Scientist: The target is an SDR family NAD(P)-dependent oxidoreductase from Alphaproteobacteria, possibly just one domain: MRGTHPLHYAALSARVGSISDNQLGGWYAYRASKAALNQLMRTLSIELARANPAACVASLHPGTVDTNLSRPFQANVPEQKLFSASYSASCLWQVLDGLDAQMTGGFFAYDGSPIPF

The starting nanobody, numbered sequentially rather than by an antibody scheme, is: QVQLAESGGGLVQPGGSLRLSCSASGGSHIFHIMGWYRQAPGKQRELVASIYGYILGTTNYADSVKGRFTISRDNVEKRVYLEMNNLKPEDTAVYYCNAKFGYREYWGQGTQVTVSS

In silico complex, binder last:
């Protein structure tokens, strides 16, 4: 991946993977898996920046999306924040469009807001 | 590059109303915060109103404008509005549009609002 051409590389994480944002506890495996994903993406961003300083690697929180994977967790979704898969995908695409190399290694929500690790 | 453009300023009598509009161009960015700041001559720039969140925004208002001003946004057209009612001479200022995405912050050029009898 050597060069100077733009490259976006993203993975679907979740806000629950933020250690510093964790106030509720619970969900040990889910939180741990998303925190681990965030670390892998951060590590990738550091290595890619050496080969291609124009690359942007990001972990993205898609919101709470109405899918088979999220249904066990939907009972605690506050304030009608449950999204369709198509709506979430549209938001994530727009976030990717706006990210640049200075944001590499970051963790962002579907609305472009930064999430602390 | 993202550019913000304000409109709707002008001269109005005390007790009157104005509606400011701010449009964003130059990209397919979404913004997790949009808002309005103002600066009167010889004073520091201050927050007037902000709206946090892409979908159902949480609003925040300076105490001096609560109940008189209303902020809203149109995410399809990438616009933010400030409806200003019951205007007072102390509301006289240059009003600036502000937007945030990731770690970036954008400002408009400002629009003059003058409240004078």
């Amino acid at each position: 991946m050597r060069g100077t051409h733009p490259l976006h590389y993203a993975a679907l994480s979740a806000r629950v993977g933020s250690i510093s944002d964790n106030q509720l506890g619970g969900w040990y495996a889910y939180r741990a898996s998303k925190a681990a994903l965030n670390q892998l993406m951060r590590t990738l961003s550091i290595e890619l920046a050496r080969a291609n300083p124009a690359a942007c690697v990001a972990s993205l929180h898609p919101g709470t999306v109405d899918t088979n994977l999220s249904r066990p967790f939907q009972a605690n979704v506050p304030e009608q924040k449950l999204f369709s898969a198509s709506y979430s995908a549209s938001c994530l695409w727009q976030v990717l469009d706006g990210l640049d190399a200075q944001m590499t290694g970051g963790f962002f929500a579907y609305d472009g807001s930064p999430i602390p690790f | 590059q993202v550019q913000l453009a304000e409109s709707g300023g002008g001269l109005v009598q005390p007790g009157g109303s104005l509606r400011l509009s701010c449009s964003a161009s130059g990209g397919s960015h979404i913004f997790h915060i949009m808002g309005w700041y103002r600066q009167a001559p010889g004073k520091q720039r201050e927050l007037v109103a902000s709206i946090y969140g892409y979908i159902l925004g949480t609003t925040n208002y300076a105490d001096s404008v609560k109940g008189r001003f209303t902020i809203s946004r149109d995410n399809v057209e990438k616009r933010v509005y400030l409806e200003m009612n019951n205007l007072k001479p102390e509301d006289t200022a240059v009003y600036y549009c502000n937007a945030k995405f990731g770690y970036r912050e954008y400002w408009g050029q400002g629009t003059q609002v003058t409240v004078s009898s």

Where do they meet?

Colleague: The nanobody's three binding loops, the CDRs, cover a largely helical target stretch from Tyr87 to Met103 and a strand and loop from Phe108 to Pro114. All structures and binding changes here are computed, not measured.

Scientist: In CDR2, Tyr54 touches target Cys91 and Asp111. How does swapping tyrosine 54 to phenylalanine compare with the start?

Colleague: Predicted affinity matches closely, so the start remains our baseline. Phe54 meets target Gln94, Val95, Asp111 and Gly112, while binder Ile30 loses contacts. The hydroxyl seems dispensable.

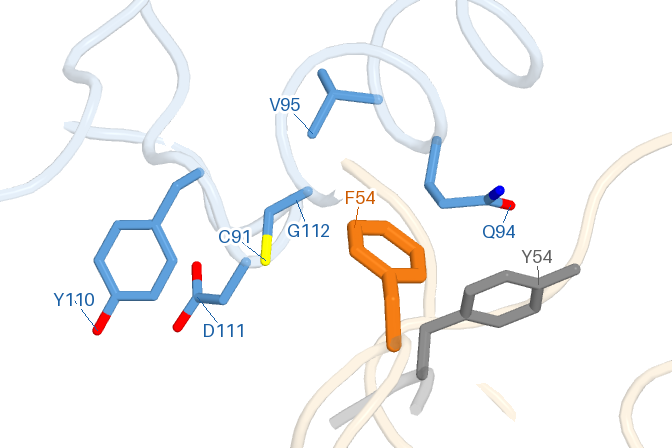
Tyrosine 54 to phenylalanine, overlaid on the new pose near target Gln94 and Asp111, with the old side chain gray, the new orange and target residues blue. Here and below, any dashes link polar atoms that lie close in one sampled model; the text follows the consensus of the predictions, so the two can differ.

Scientist: CDR1's His32 rests against target Asp111, Gly112 and Ser113. Does histidine 32 to tyrosine strengthen or weaken binding?

Colleague: It is predicted to strengthen it, and joins the baseline. Tyrosine keeps those contacts and adds target Pro114, probably because its larger ring reaches farther along the loop.

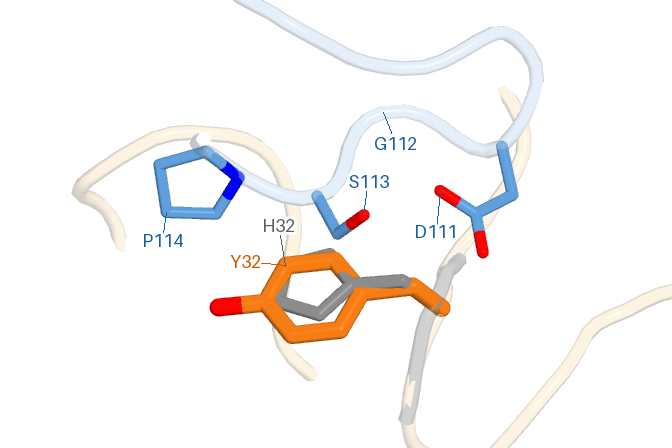
Histidine 32 to tyrosine, beside target Asp111 through Pro114.

Scientist: CDR2's Ile55 lies against target Phe83 and Tyr87. Does binding rise with isoleucine 55 to lysine?

Colleague: Yes, predicted binding rises, and the swap stays. Lysine retains only Tyr87, so contacts don't explain the gain. A charged tip may suit a partly exposed spot.

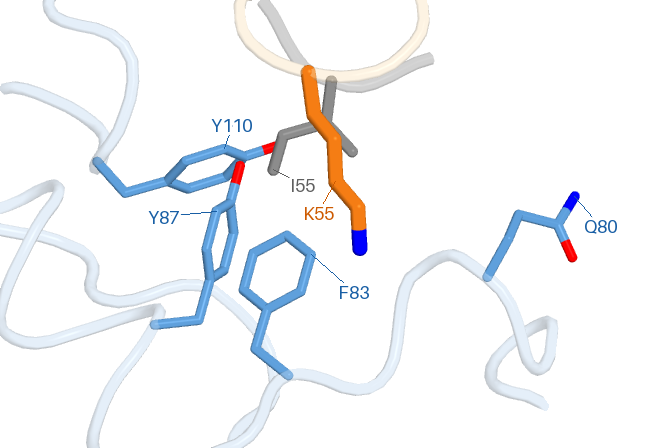
Isoleucine 55 to lysine, near target Phe83 and Tyr87.

Scientist: Binder Tyr32 spans target Asp111 through Pro114. Does tyrosine 32 to glutamate make a weaker or stronger partner?

Colleague: Far weaker, by prediction, so tyrosine stays. No reliable bound arrangement emerges. Losing the ring while bringing negative charge toward Asp111 is a plausible cause.

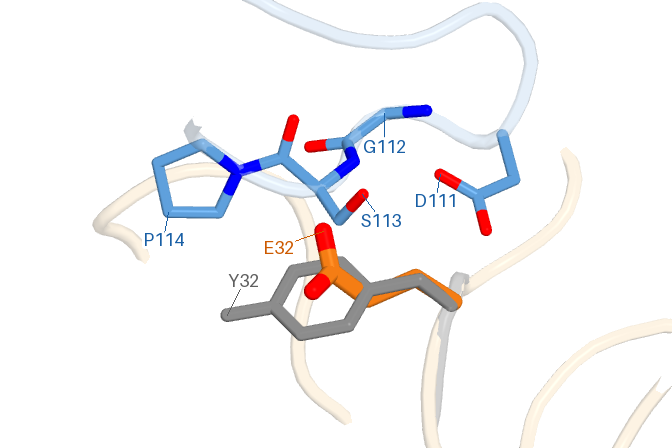
Tyrosine 32 to glutamate, overlaid on the earlier pose beside target Asp111 through Pro114.

Scientist: CDR3's Tyr103 nestles against target Met103, Phe108 and Pro114. How does tyrosine 103 to phenylalanine compare with the baseline?

Colleague: Its predicted affinity falls short, and it is dropped. The ring keeps the same partners, suggesting that the hydroxyl contributes something the contacts don't reveal.

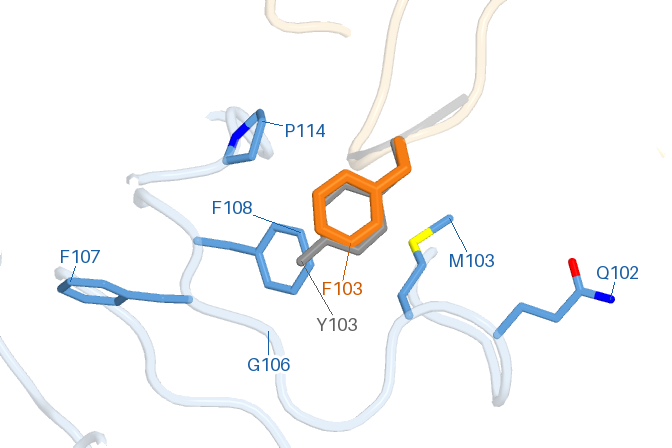
Tyrosine 103 to phenylalanine, with target Met103, Phe108 and Pro114.

Scientist: Binder Tyr54 now touches target Cys91 and hydrogen-bonds to Gln94, while CDR3's Gly102 shares a backbone hydrogen bond with target Gly112. Do tyrosine 54 to leucine and glycine 102 to alanine together strengthen or weaken binding?

Colleague: They are predicted to strengthen it, and both carry forward. Leu54 contacts target Tyr110 and Asp111. Ala102 keeps the backbone bond and adds target Met103 and Phe108, perhaps filling a small hydrophobic gap. Framework Lys78 also gains a hydrogen bond to target Gln94. Neither swap can be credited alone.

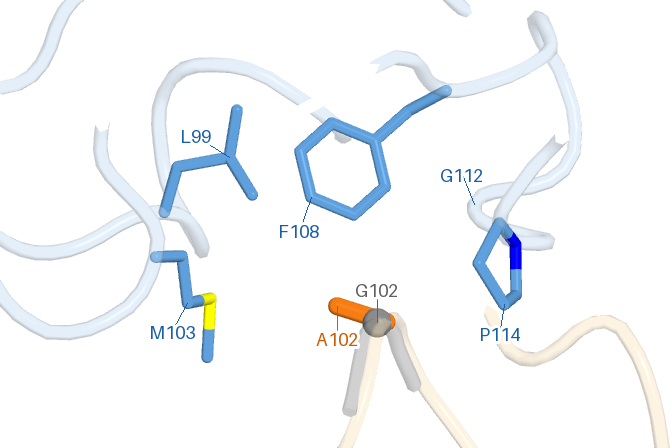
Glycine 102 to alanine, among target Met103, Phe108 and Gly112.

Scientist: Binder Tyr103 still meets target Met103, Phe108 and Pro114. Does binding rise with tyrosine 103 to valine?

Colleague: No, computed binding falls, so the baseline holds. Valine makes no lasting contact, probably being too short to reach that patch.

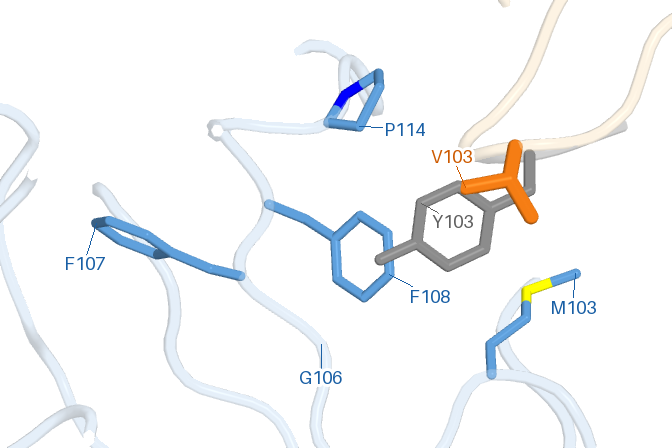
Tyrosine 103 to valine, with target Met103, Phe108 and Pro114.

Scientist: CDR1's His29 only grazes target Gln94. Is the histidine 29 to lysine variant a weaker or stronger partner?

Colleague: Apparently neither, as modelled, so histidine stays. Lysine also just brushes Gln94, and binder Lys78 loses its bond there. Position 29 looks peripheral.

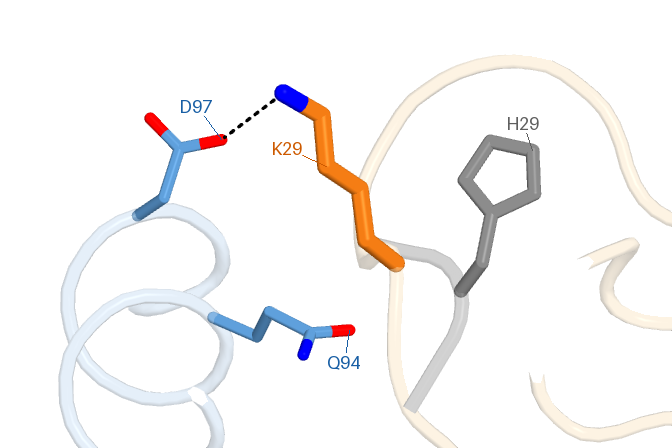
Histidine 29 to lysine, near target Gln94 and Asp97.

Scientist: CDR3's Phe101 sits among target Val95, Gly98, Leu99, Met103 and Gly112. How does phenylalanine 101 to isoleucine compare with the baseline?

Colleague: It falls far short in predicted affinity and is discarded. Only a faint touch on Gly112 survives. Isoleucine is hydrophobic too, but its shorter, branched shape apparently cannot fill this hollow.

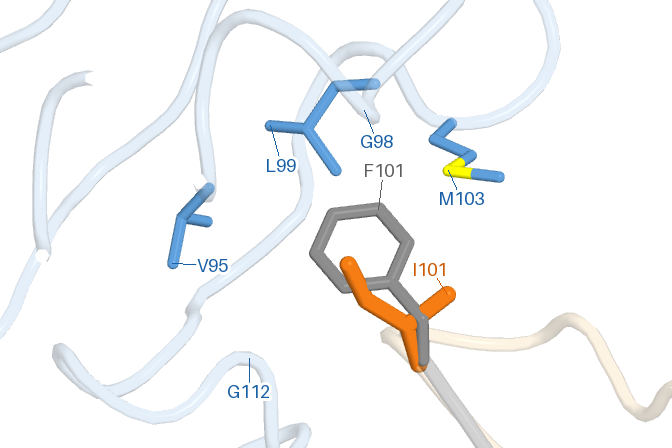
Phenylalanine 101 to isoleucine, with target Val95, Gly98, Leu99, Met103 and Gly112.

Scientist: CDR2's Leu56 leans on target Gln80. Does leucine 56 to serine strengthen or weaken binding?

Colleague: Neither; predicted binding stays about the same, and leucine remains. Serine has no persistent contact, so touching Gln80 seems worth little.

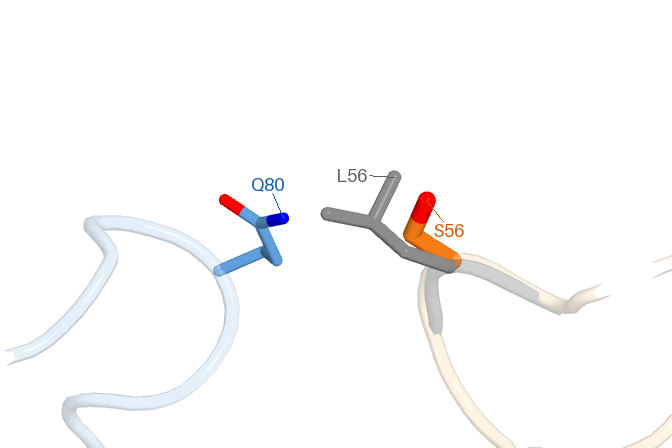
Leucine 56 to serine, near target Gln80.

Scientist: CDR1's Ile30 contacts target Cys91, Gln94, Val95 and Asp111. Does binding rise with isoleucine 30 to histidine?

Colleague: No, predicted binding stays flat, leaving the baseline unchanged. His30 touches and hydrogen-bonds to Gln94, which loses its bond with binder Lys78, while binder His29 settles against target Gln94 and Gly98. Gains and losses may cancel.

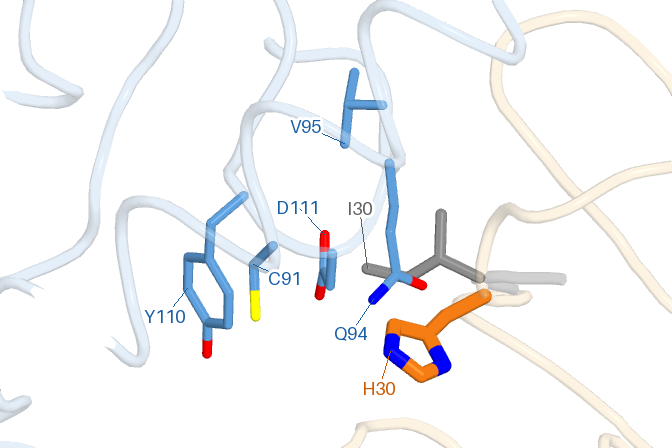
Isoleucine 30 to histidine, with target Cys91, Gln94, Val95 and Asp111.

Scientist: Binder Tyr32 covers target Asp111 through Pro114, now with a backbone hydrogen bond to Asp111. Does tyrosine 32 to leucine make a weaker or stronger partner?

Colleague: Much weaker, the prediction says, so it is set aside. The nanobody shifts, and Leu32 meets target Cys91, Gln94 and Asp111 without that bond. The ring probably helps hold the binder against the target loop.

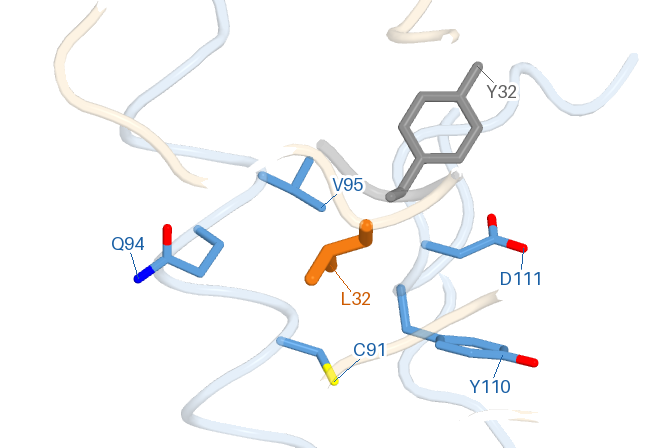
Tyrosine 32 to leucine, overlaid on the new pose near target Cys91, Gln94 and Asp111.

Scientist: With binder Tyr32 on that loop and Leu54 against target Tyr110 and Asp111, how does tyrosine 32 to valine plus leucine 54 to aspartate compare?

Colleague: Predicted affinity drops far below the baseline, and neither is kept. Val32 loses target Pro114 and the backbone bond, while Asp54 sits near the likewise negative Asp111. Lost packing and repulsion could both contribute, but this variant cannot separate them.

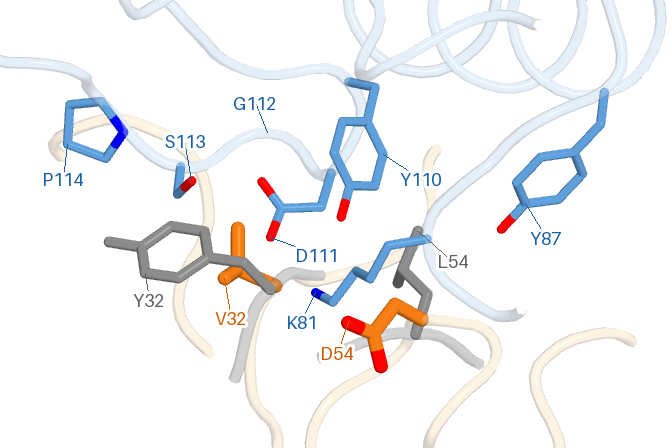
Tyrosine 32 to valine and leucine 54 to aspartate, beside target Tyr110 through Pro114.

Scientist: Binder Ile30 again starts against target Cys91, Gln94, Val95 and Asp111. Does isoleucine 30 to asparagine strengthen or weaken binding?

Colleague: Neither is predicted, so isoleucine stays. Like histidine, asparagine hydrogen-bonds to Gln94, with the same changes at binder His29 and Lys78. This position seems to accept either polar bonding or hydrophobic packing.

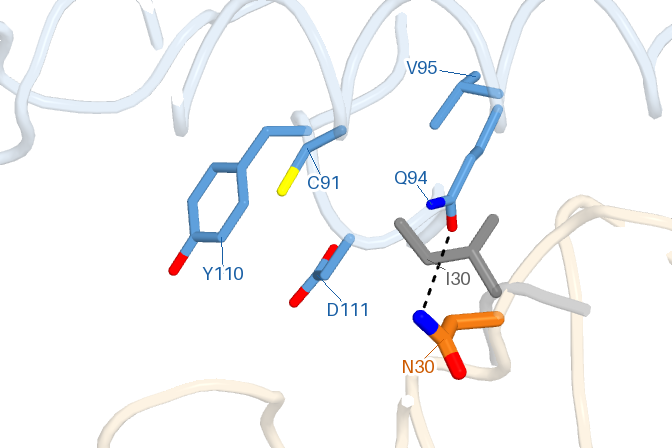
Isoleucine 30 to asparagine, with target Cys91, Gln94, Val95 and Asp111.

Scientist: Binder Lys55 rests on target Tyr87. Does binding rise with lysine 55 to arginine?

Colleague: No, modelled binding stays level, and lysine remains. Arginine touches Tyr87 and regains target Phe83 without evident benefit. Either long, positive side chain appears to serve.

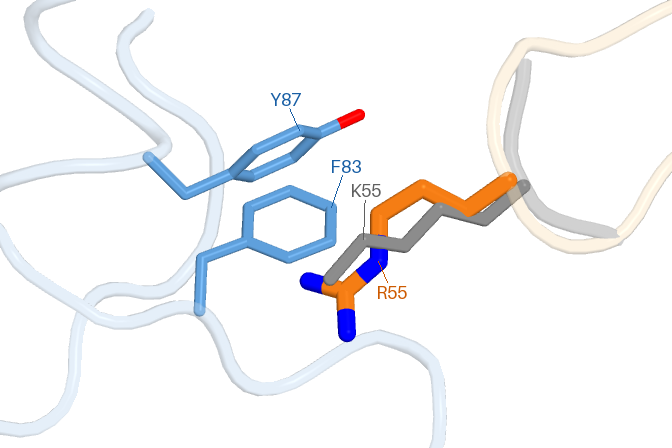
Lysine 55 to arginine, beside target Phe83 and Tyr87.

Scientist: Binder Leu56 still touches target Gln80. Is the leucine 56 to phenylalanine variant a weaker or stronger partner?

Colleague: Neither, by prediction, so the baseline stands. The ring simply meets Gln80 too, suggesting again that size matters little here.

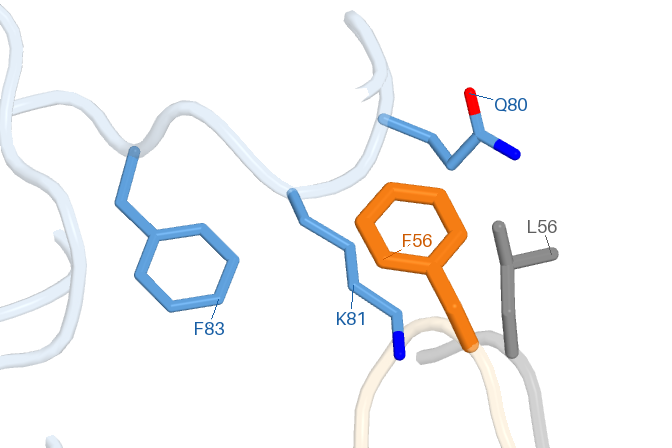
Leucine 56 to phenylalanine, near target Gln80, Lys81 and Phe83.

Scientist: Which design comes out best overall?

Colleague: The one carrying Tyr32, Leu54, Lys55 and Ala102. It is predicted to bind far better than the start, with moderate confidence in the modelled interface: QVQLAESGGGLVQPGGSLRLSCSASGGSHIFYIMGWYRQAPGKQRELVASIYGLKLGTTNYADSVKGRFTISRDNVEKRVYLEMNNLKPEDTAVYYCNAKFAYREYWGQGTQVTVSS

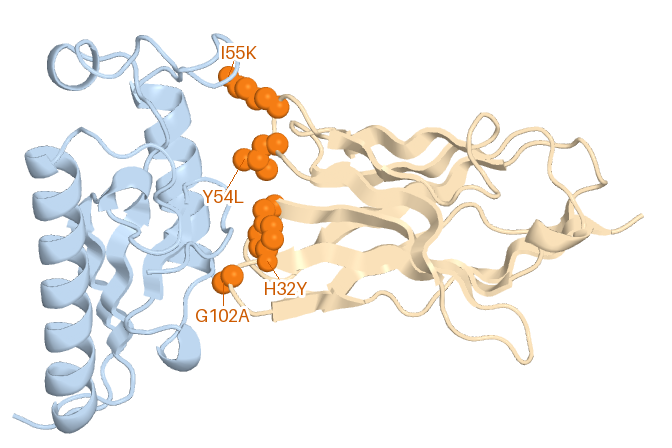
The final complex, with the target pale blue, the binder pale orange and side chains changed from the start as orange spheres.

Scientist: What does this target want from a binder?

Colleague: The predictions favor aromatic anchors: Tyr32 along target Asp111 through Pro114, Phe101 in the hollow by target Val95 and Leu99, and Tyr103, hydroxyl included, against target Phe108 and Pro114. They also favor Leu54 and Ala102 as a pair, and a long, positive side chain at binder position 55. Binder Arg104 forms a salt bridge with target Asp100, though no swap tests it.

Binder positions 29, 30 and 56 look tolerant. The predictions argue against trading the anchors for smaller, nonaromatic side chains and, less certainly, against placing negative charge near target Asp111.